Designing a minibinder against a DUF4240 domain protein

The starting design was a 64-residue minibinder that laid two helices against a largely helical patch of its target, a DUF4240 domain-containing protein from Bacillota.

Target sequence: MTIANYIYIAVISGYYSKSDWQGWADKQILNNNDVEEWVYKISLAKDIDELCTAVYDKKIEECYYENNEFSQYDAVVGYYYMLYIEKRISLYALIDRLSDDDDISAESSIHEQENFYIIFDKINKDSELISDSLFIKSMHDLFEPFRKIAEEQKQQLELY

Starting binder: SAAEEEAREELEALQALEDRRIAAFEEGYRNGEISEEKREVLEFIIEQFGEEREELDEILAEYE

Modelled complex:
Amino acid sequence: MTIANYIYIAVISGYYSKSDWQGWADKQILNNNDVEEWVYKISLAKDIDELCTAVYDKKIEECYYENNEFSQYDAVVGYYYMLYIEKRISLYALIDRLSDDDDISAESSIHEQENFYIIFDKINKDSELISDSLFIKSMHDLFEPFRKIAEEQKQQLELY
Amino acid sequence: SAAEEEAREELEALQALEDRRIAAFEEGYRNGEISEEKREVLEFIIEQFGEEREELDEILAEYE
């Protein structure tokens, strides 16, 4: 799993906006003579559905030739935490999102470590909990391995 | 209205972004060191961006 999967994950997590995926693809097209068609399709993608179509075949090919030791959903969780760290979402919104069984992160291994439905219920019943320094530290410790996965992918996208 | 003004400002931001993309691709198109195949691809992309820009102009005109 490499560059096409990495941009897909950055986009579906909400970390890369439309302007981010456009900027990434435009840079490739303008700086190189030999750019594959899927990159041109990303530059022209008007929404997430068109982006997903643009990367589909290449993403599948990458998974076929690469051994992946972590779930793509773990990287999504990492990007969610980066959104929080960068103050683009609140800690409340992060936990709310992870408490939703239908969220794209539902298959992440983080759910083997913590039950976010229970945590979300607790912060709704005790408004002081979400600002408690020990709670915040426990969330940092929980998310840090996931953040590292997403950060590595983000760095590979930026170096590409 | 406030909601209408916010929508207009967002559309103007999209126009500015699209104008910057068009300008970058036009500069790349004028580069004499690119292959003819790449020049044709850039020409197609510039045409697509131009069509999107015209759509934004039509939408924005409804707010004036």
């Amino acid at each position: 799993m490499t560059i096409a999967n990495y941009i897909y994950i950055a986009v579906i997590s909400g970390y890369y906006s439309k302007s981010d995926w456009q900027g990434w693809a435009d840079k490739q097209i303008l700086n190189n003579n030999d750019v594959e068609e899927w990159v041109y399709k990303i530059s022209l993608a008007k929404d997430i559905d068109e982006l997903c179509t643009a990367v589909y075949d290449k993403k599948i090919e990458e998974c076929y030739y690469e051994n992946n030791e972590f779930s793509q959903y773990d990287a999504v969780v990492g990007y969610y935490y980066m959104l929080y760290i960068e103050k683009r979402i609140s800690l409340y919104a992060l936990i709310d999102r992870l408490s939703d069984d239908d969220d794209i992160s539902a298959e992440s291994s983080i759910h083997e470590q913590e039950n976010f439905y229970i945590i979300f219920d607790k912060i709704n019943k005790d408004s002081e909990l979400i600002s408690d320094s020990l709670f915040i530290k426990s969330m940092h410790d929980l998310f840090e391995p996931f953040r590292k996965i997403a950060e590595e992918q983000k760095q590979q996208l930026e170096l590409y | 209205s406030a909601a209408e003004e916010e929508a207009r400002e967002e559309l103007e931001a999209l126009q500015a972004l699209e104008d910057r993309r068009i300008a970058a691709f036009e500069e790349g198109y004028r580069n004499g060191e690119i292959s003819e195949e790449k020049r044709e691809v850039l020409e197609f992309i510039i045409e697509q961006f131009g069509e999107e820009r015209e759509e934004l102009d039509e939408i924005l005109a409804e707010y004036e």

All structures and binding outcomes here were computed, not measured in an experiment.

On binder helix 1, Arg21 met target Gln22, Asp26 and Ser43, while Phe25 lay against target Asp26, Ile29 and Leu30. Helix 2 ran past target Ile29, Tyr40, Leu44 and Lys46. Each variant was built from and compared with the reference, meaning the best design so far. All substitutions were in the binder.

1. Arg21Phe replaced the helix 1 arginine that formed a salt bridge with target Asp26 and hydrogen bonds with target Gln22 and Ser43. According to the structural model, binding decreased sharply. The variant could not be placed reliably, probably because a phenyl ring supplies neither the charge nor the hydrogen bond donors that suit this polar site.

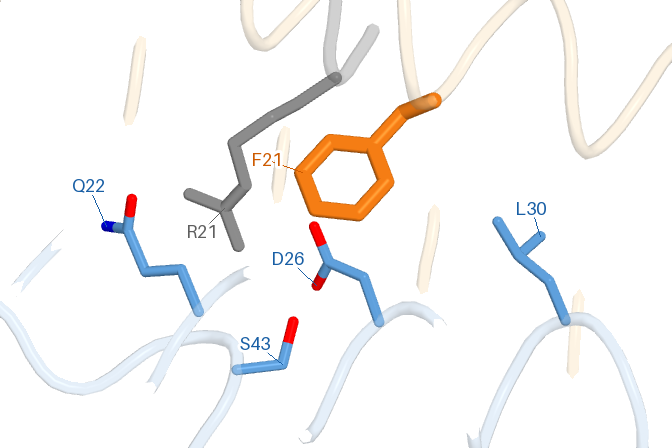
Arg21Phe overlaid on the reference pose, with the old side chain gray, the new one orange, and target Gln22, Asp26, Leu30 and Ser43 blue. Only one of the repeated predictions is pictured each time, with dashes for its possible hydrogen bonds; the text counts only contacts that most of the models share.

2. Arg21Ser came with Lys38Tyr, Val41Phe and Leu42Ile on helix 2. Lys38 had hydrogen-bonded to the backbone of target Ile29 and Asn32, Val41 had rested on target Tyr40, and Leu42 had grazed target Ile29. Predicted affinity went far down. No dependable pose emerged, and the loss of the arginine's network was a plausible cause, though not an isolated one.

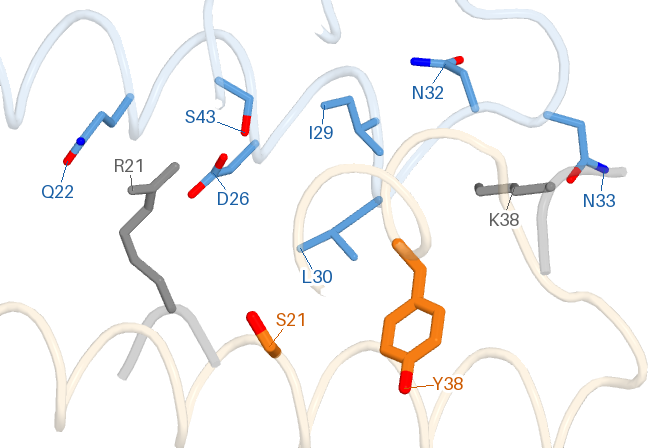
Arg21Ser and Lys38Tyr overlaid on the reference pose, near target Gln22, Asp26, Ile29 and Asn32.

3. Arg21Leu, Ala24Ile, Lys38Arg and Glu52Ala changed the same arginine and lysine, along with an alanine that skimmed target Leu30 and a glutamate lying against target Lys46. The variant was expected to fall far short of the reference. Its placement was uncertain. Position 38 stayed positive, but leucine at 21 could make none of the arginine's polar side-chain bonds, which may have contributed.

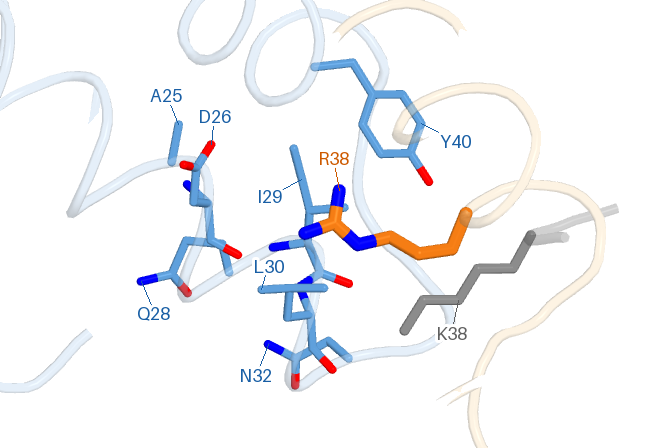
Lys38Arg overlaid on the reference pose, near target Ile29, Asn32 and Tyr40.

4. Leu42Phe enlarged a helix 2 residue that only just reached target Ile29. In predicted binding, this was a step backward. The ring settled against target Ile29 and Leu30, a seemingly suitable hydrophobic match, so the contacts did not explain the loss.

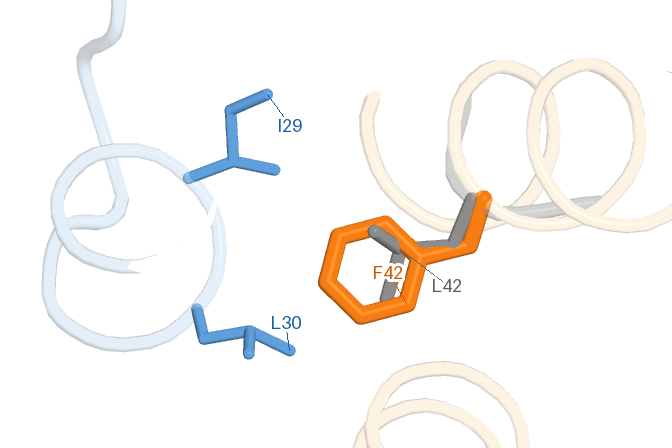
Leu42Phe beside target Ile29 and Leu30.

5. Phe49His exchanged the helix 2 ring resting on target Leu44 for a smaller, more polar one. The computed result was a loss in affinity. Histidine still met Leu44 but was presumably a poorer partner for its hydrocarbon side chain. Binder Glu37 also came near target Asp34, possibly adding repulsion.

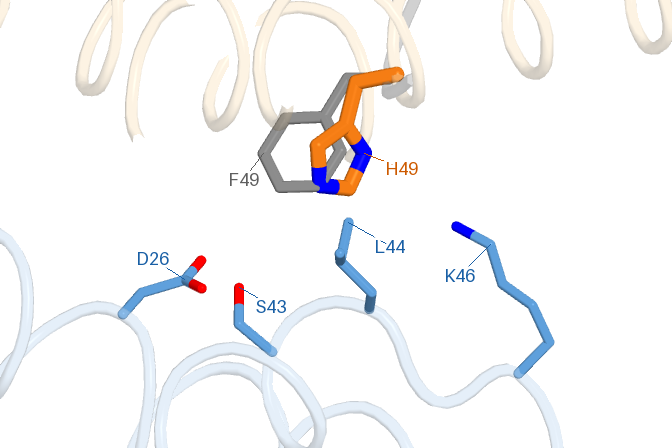
Phe49His with target Asp26, Ser43, Leu44 and Lys46.

6. Arg21Tyr was combined with Ile34Val, Val41Ile and Phe49Leu. Ile34, in the binder's loop, had brushed target Asn33, while Val41 and Phe49 had met target Tyr40 and Leu44, respectively. Modelled binding decreased. The binder shifted, with Tyr21 hydrogen-bonding to target Asp26 and taking over the surface that binder Phe25 had covered. Ile41 stayed on Tyr40, but Val34 and Leu49 made no lasting contact. New packing by binder Leu17, Arg20 and Lys38 apparently did not compensate.

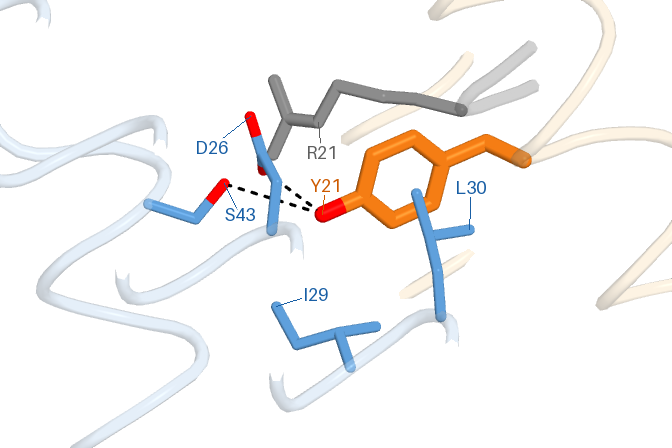
Arg21Tyr with the old binder overlaid on the new pose, near target Asp26, Ile29, Leu30 and Ser43.

7. Leu17Phe and Ala24Pro altered helix 1 residues lightly touching target Ser19, Gln22 and Leu30, while Lys38His and Val41Tyr altered the backbone-binding lysine and the partner of target Tyr40. Predicted affinity dropped steeply. No trustworthy pose was found. Proline may have disrupted helix 1, although any of the substitutions could have contributed.

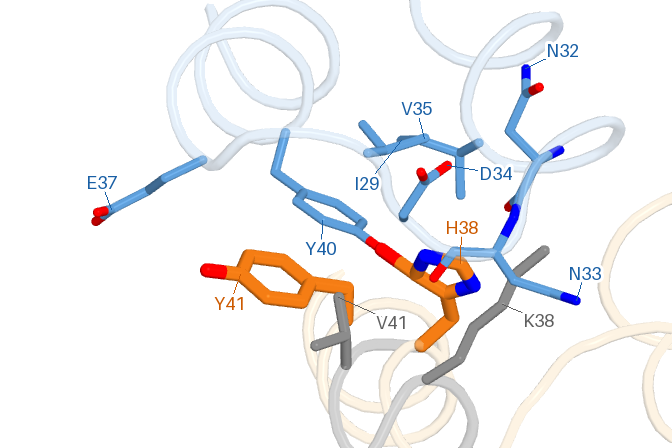
Lys38His and Val41Tyr near target Ile29, Asn32, Asn33 and Tyr40.

8. Glu18Gln, Lys38Gln, Leu42Phe and Ile45Phe were made together. Glu18 had lacked a steady partner, Lys38 had bound the target backbone, Leu42 had grazed target Ile29, and Ile45 had lain on target Ile29 and Leu44. The variant was expected to surpass the reference, and all four substitutions were carried forward. Phe45 spanned target Ile29, Tyr40 and Leu44, Phe42 covered target Ile29 and Leu30, Gln38 met target Asn33, and Gln18 brushed target Gln22. Elsewhere, binder Leu17 settled on target Ser19 and Glu52 formed a salt bridge with target Lys18, while Phe49 eased off Leu44. Fuller hydrophobic coverage may have helped. Since Leu42Phe alone had been unfavorable, its companions either changed or outweighed its effect.

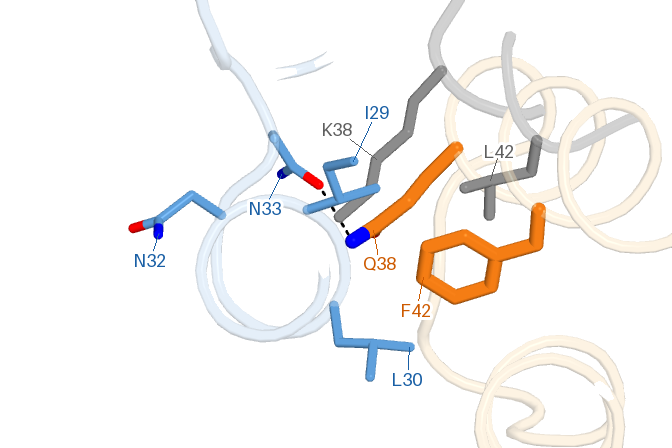
Lys38Gln and Leu42Phe with target Ile29, Leu30, Asn32 and Asn33.

9. Arg21Phe was tried in the new reference, where the arginine still engaged target Gln22, Asp26 and Ser43. For predicted binding, it was a large step backward. The pose was again unresolved, suggesting that the added aromatic contacts could not stand in for this polar network.

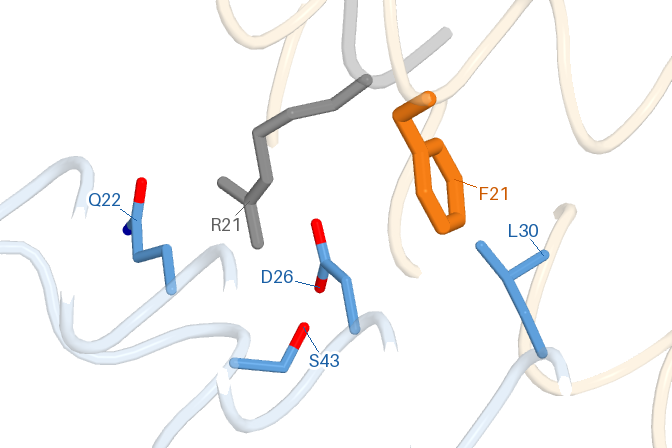
Arg21Phe overlaid on the reference pose, near target Gln22, Asp26, Leu30 and Ser43.

10. Phe25Gln, Phe44Tyr, Phe45Tyr and Glu52Pro changed rings that together covered target Ile29, Leu30, Tyr40 and Leu44, plus the glutamate paired with target Lys18. The calculation returned a large loss in affinity. It gave no reliable arrangement. Added polarity on the hydrophobic face, a missing salt bridge and a proline within helix 2 were all possible causes.

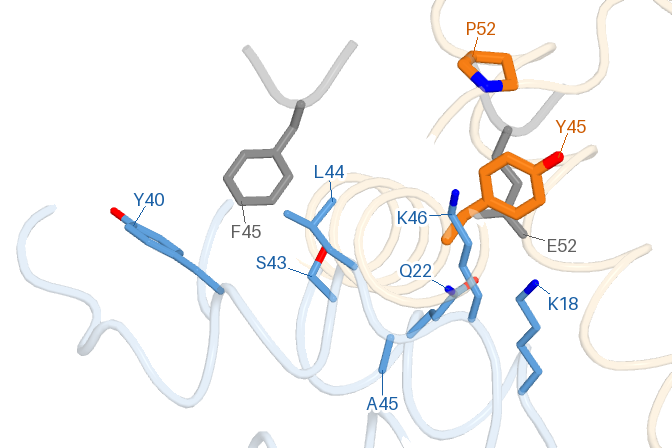
Phe45Tyr and Glu52Pro overlaid on the reference pose, near target Lys18, Tyr40, Leu44 and Lys46.

11. Gln38Lys, Phe49Tyr, Glu52Tyr and Asp57Glu all lay on helix 2. Gln38 had met target Asn33, Phe49 had skimmed target Asp26, Ser43 and Leu44, Glu52 had engaged target Lys18 and Lys46, and Asp57 had no regular partner. According to the model, binding decreased greatly. The binder moved, Lys38 hydrogen-bonded to target Ser43, and the other new residues found no steady contact. Losing the charge pair at 52 may have encouraged the shift.

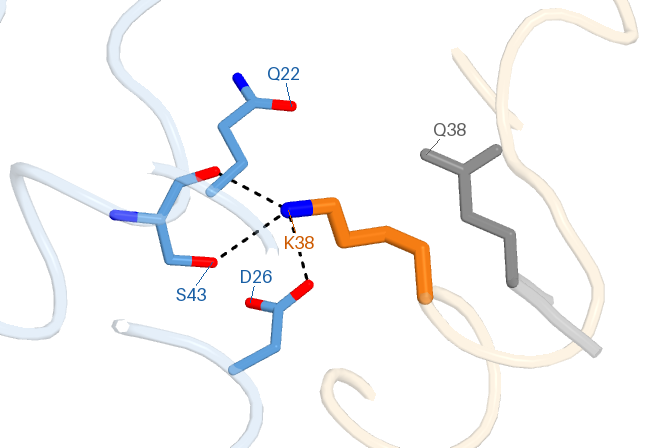
Gln38Lys with the old binder overlaid on the new pose, near target Gln22, Asp26 and Ser43.

12. Arg21Glu, Phe42Tyr, Phe44Tyr and Glu52Gln altered the salt bridge partners of target Asp26 and Lys18 and the rings on target Ile29, Leu30 and Leu44. Predicted affinity fell a long way. The binder had no well-defined position. Glutamate at 21 would face the like charge of Asp26, one likely liability among several.

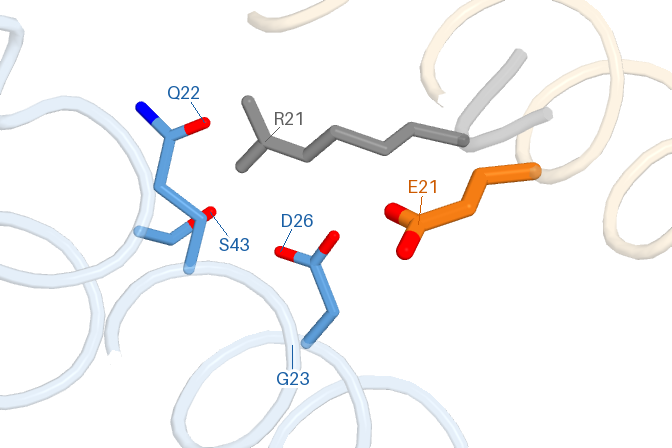
Arg21Glu overlaid on the reference pose, near target Gln22, Asp26 and Ser43.

13. Phe49Tyr added a hydroxyl to the ring lying loosely beside target Asp26, Ser43 and Leu44. The variant was expected to bind far less well than the reference. Tyrosine gained hydrogen bonds to Asp26 and Ser43, so the contacts alone did not account for this. Binder Arg21 used those same partners, and the hydroxyl perhaps competed with it or was costly to remove from water.

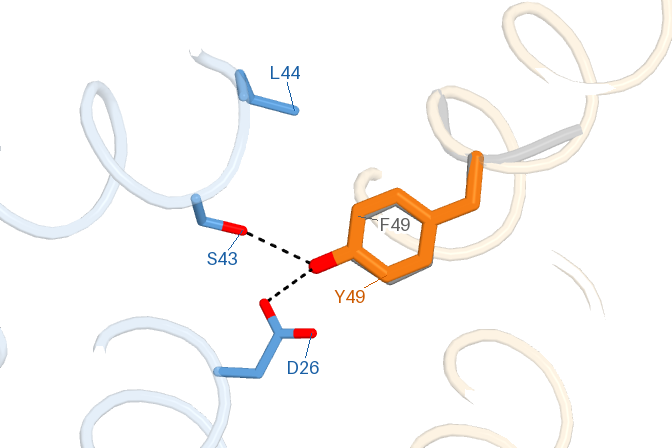
Phe49Tyr with target Asp26, Ser43 and Leu44.

14. Gln48Glu put a negative charge on a helix 2 residue leaning against target Leu44. In modelled binding, it was neither a clear gain nor a clear loss, and the reference kept Gln48. Glutamate held the same contact, which probably depended more on the side chain's length than on its tip.

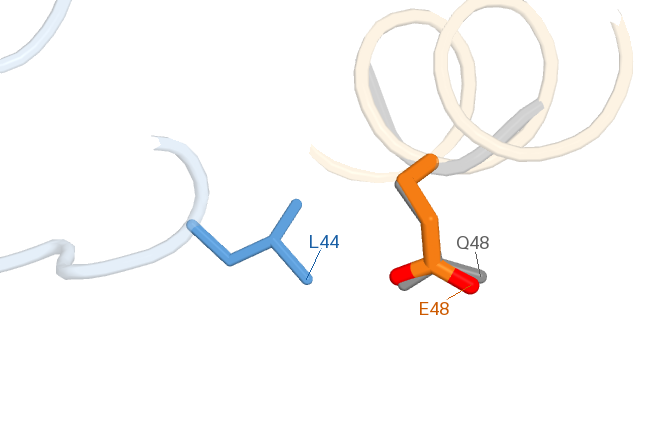
Gln48Glu beside target Leu44.

15. Leu14Asp replaced a helix 1 leucine in glancing contact with target Lys18. The computed result was a gain in affinity, and this variant became the reference. Aspartate lay against Lys18 and formed a salt bridge with it. Binder Leu17 also reached that lysine, and binder Gln18 hydrogen-bonded to target Gln22. The complementary charge probably secured this stretch of helix.

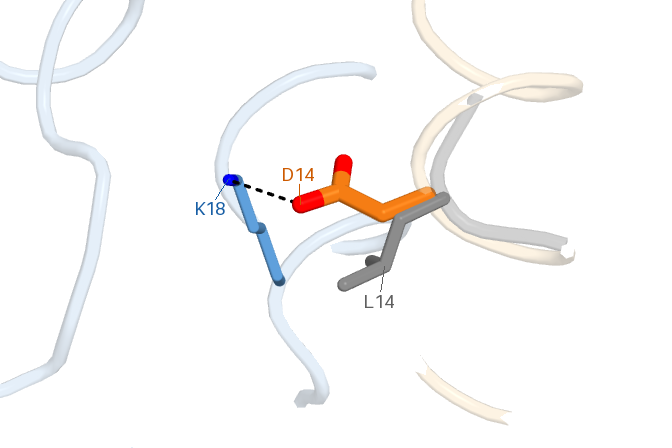
Leu14Asp beside target Lys18.

16. Gln18Leu, Arg21Gln, Phe25Met and Glu55Ser replaced the hydrogen bond partners of target Gln22, the ring over target Asp26, Ile29 and Leu30, and a helix 2 glutamate paired with target Lys46. The model indicated much weaker binding. It offered no convincing pose, plausibly because several polar links were removed at once.

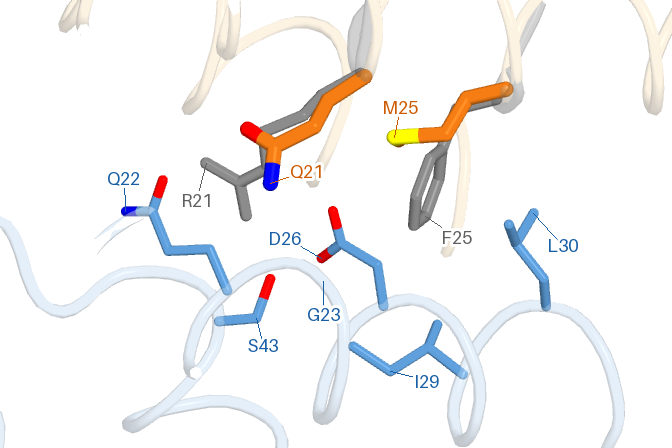
Arg21Gln and Phe25Met overlaid on the reference pose, near target Gln22, Asp26, Ile29, Leu30 and Ser43.

17. Leu17Asp, Asp19Ser, Arg21Phe and Phe45Ala changed a leucine on target Lys18 and Ser19, an aspartate without a steady partner, the central arginine, and the ring spanning target Ile29, Tyr40 and Leu44. Predicted affinity went down sharply. The complex could not be modelled with confidence. Arg21Phe had been damaging alone, and trimming position 45 may have compounded the loss.

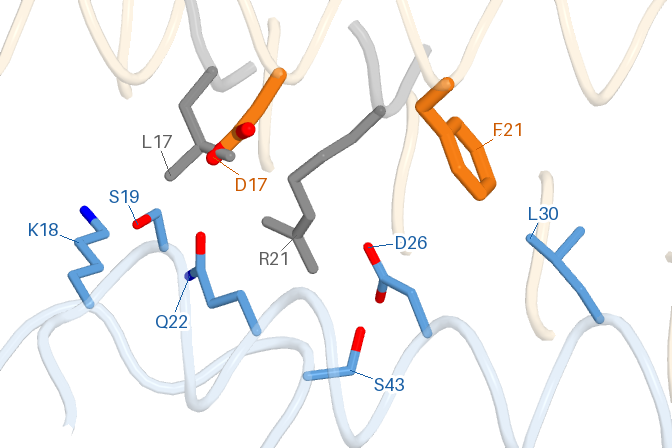
Arg21Phe and Leu17Asp overlaid on the reference pose, near target Lys18, Ser19, Gln22 and Asp26.

The best design overall was variant 15, carrying Leu14Asp, Glu18Gln, Lys38Gln, Leu42Phe and Ile45Phe. It was predicted to bind far better than the start, with a confidently modelled interface.

Final binder: SAAEEEAREELEADQALQDRRIAAFEEGYRNGEISEEQREVFEFFIEQFGEEREELDEILAEYE

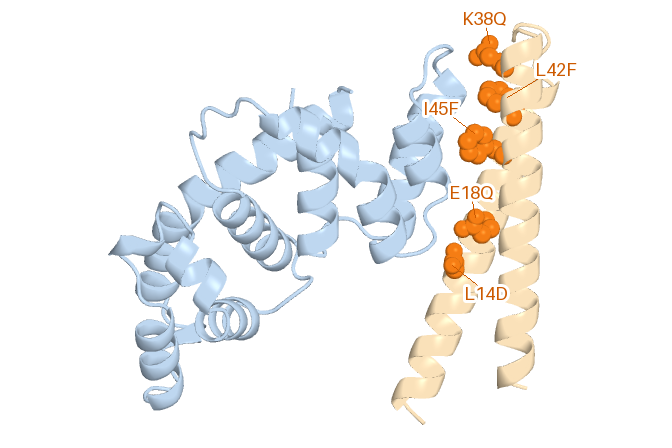
The whole final complex, with the target pale blue, the binder pale orange, and side chains that differ from the start as orange spheres.

The predictions favored an arginine at binder position 21, linking target Gln22, Asp26 and Ser43. Every variant lacking it fared worse, although only phenylalanine was tested there alone. Beside it, they favored a hydrophobic face of binder Phe25, Val41, Phe42, Phe44, Phe45 and Phe49 over target Ile29, Leu30, Tyr40 and Leu44. Phe42 and Phe45 were supported only as a set with Gln18 and Gln38, which in the final design hydrogen-bonded to target Gln22 and Asn33, respectively.

Near the target's lysines, the favored design used acidic side chains: Asp14 and Glu52 for target Lys18, and Glu55 for target Lys46. Of these, only Asp14 was isolated by a single substitution. Binder Leu17 added packing nearby, and position 48 accepted either glutamine or glutamate.

The predictions argued against replacing Arg21, putting histidine or tyrosine at 49, or introducing Phe42 by itself. Helical prolines and more polar replacements for the other interface rings also looked unfavorable, though these appeared only in combinations.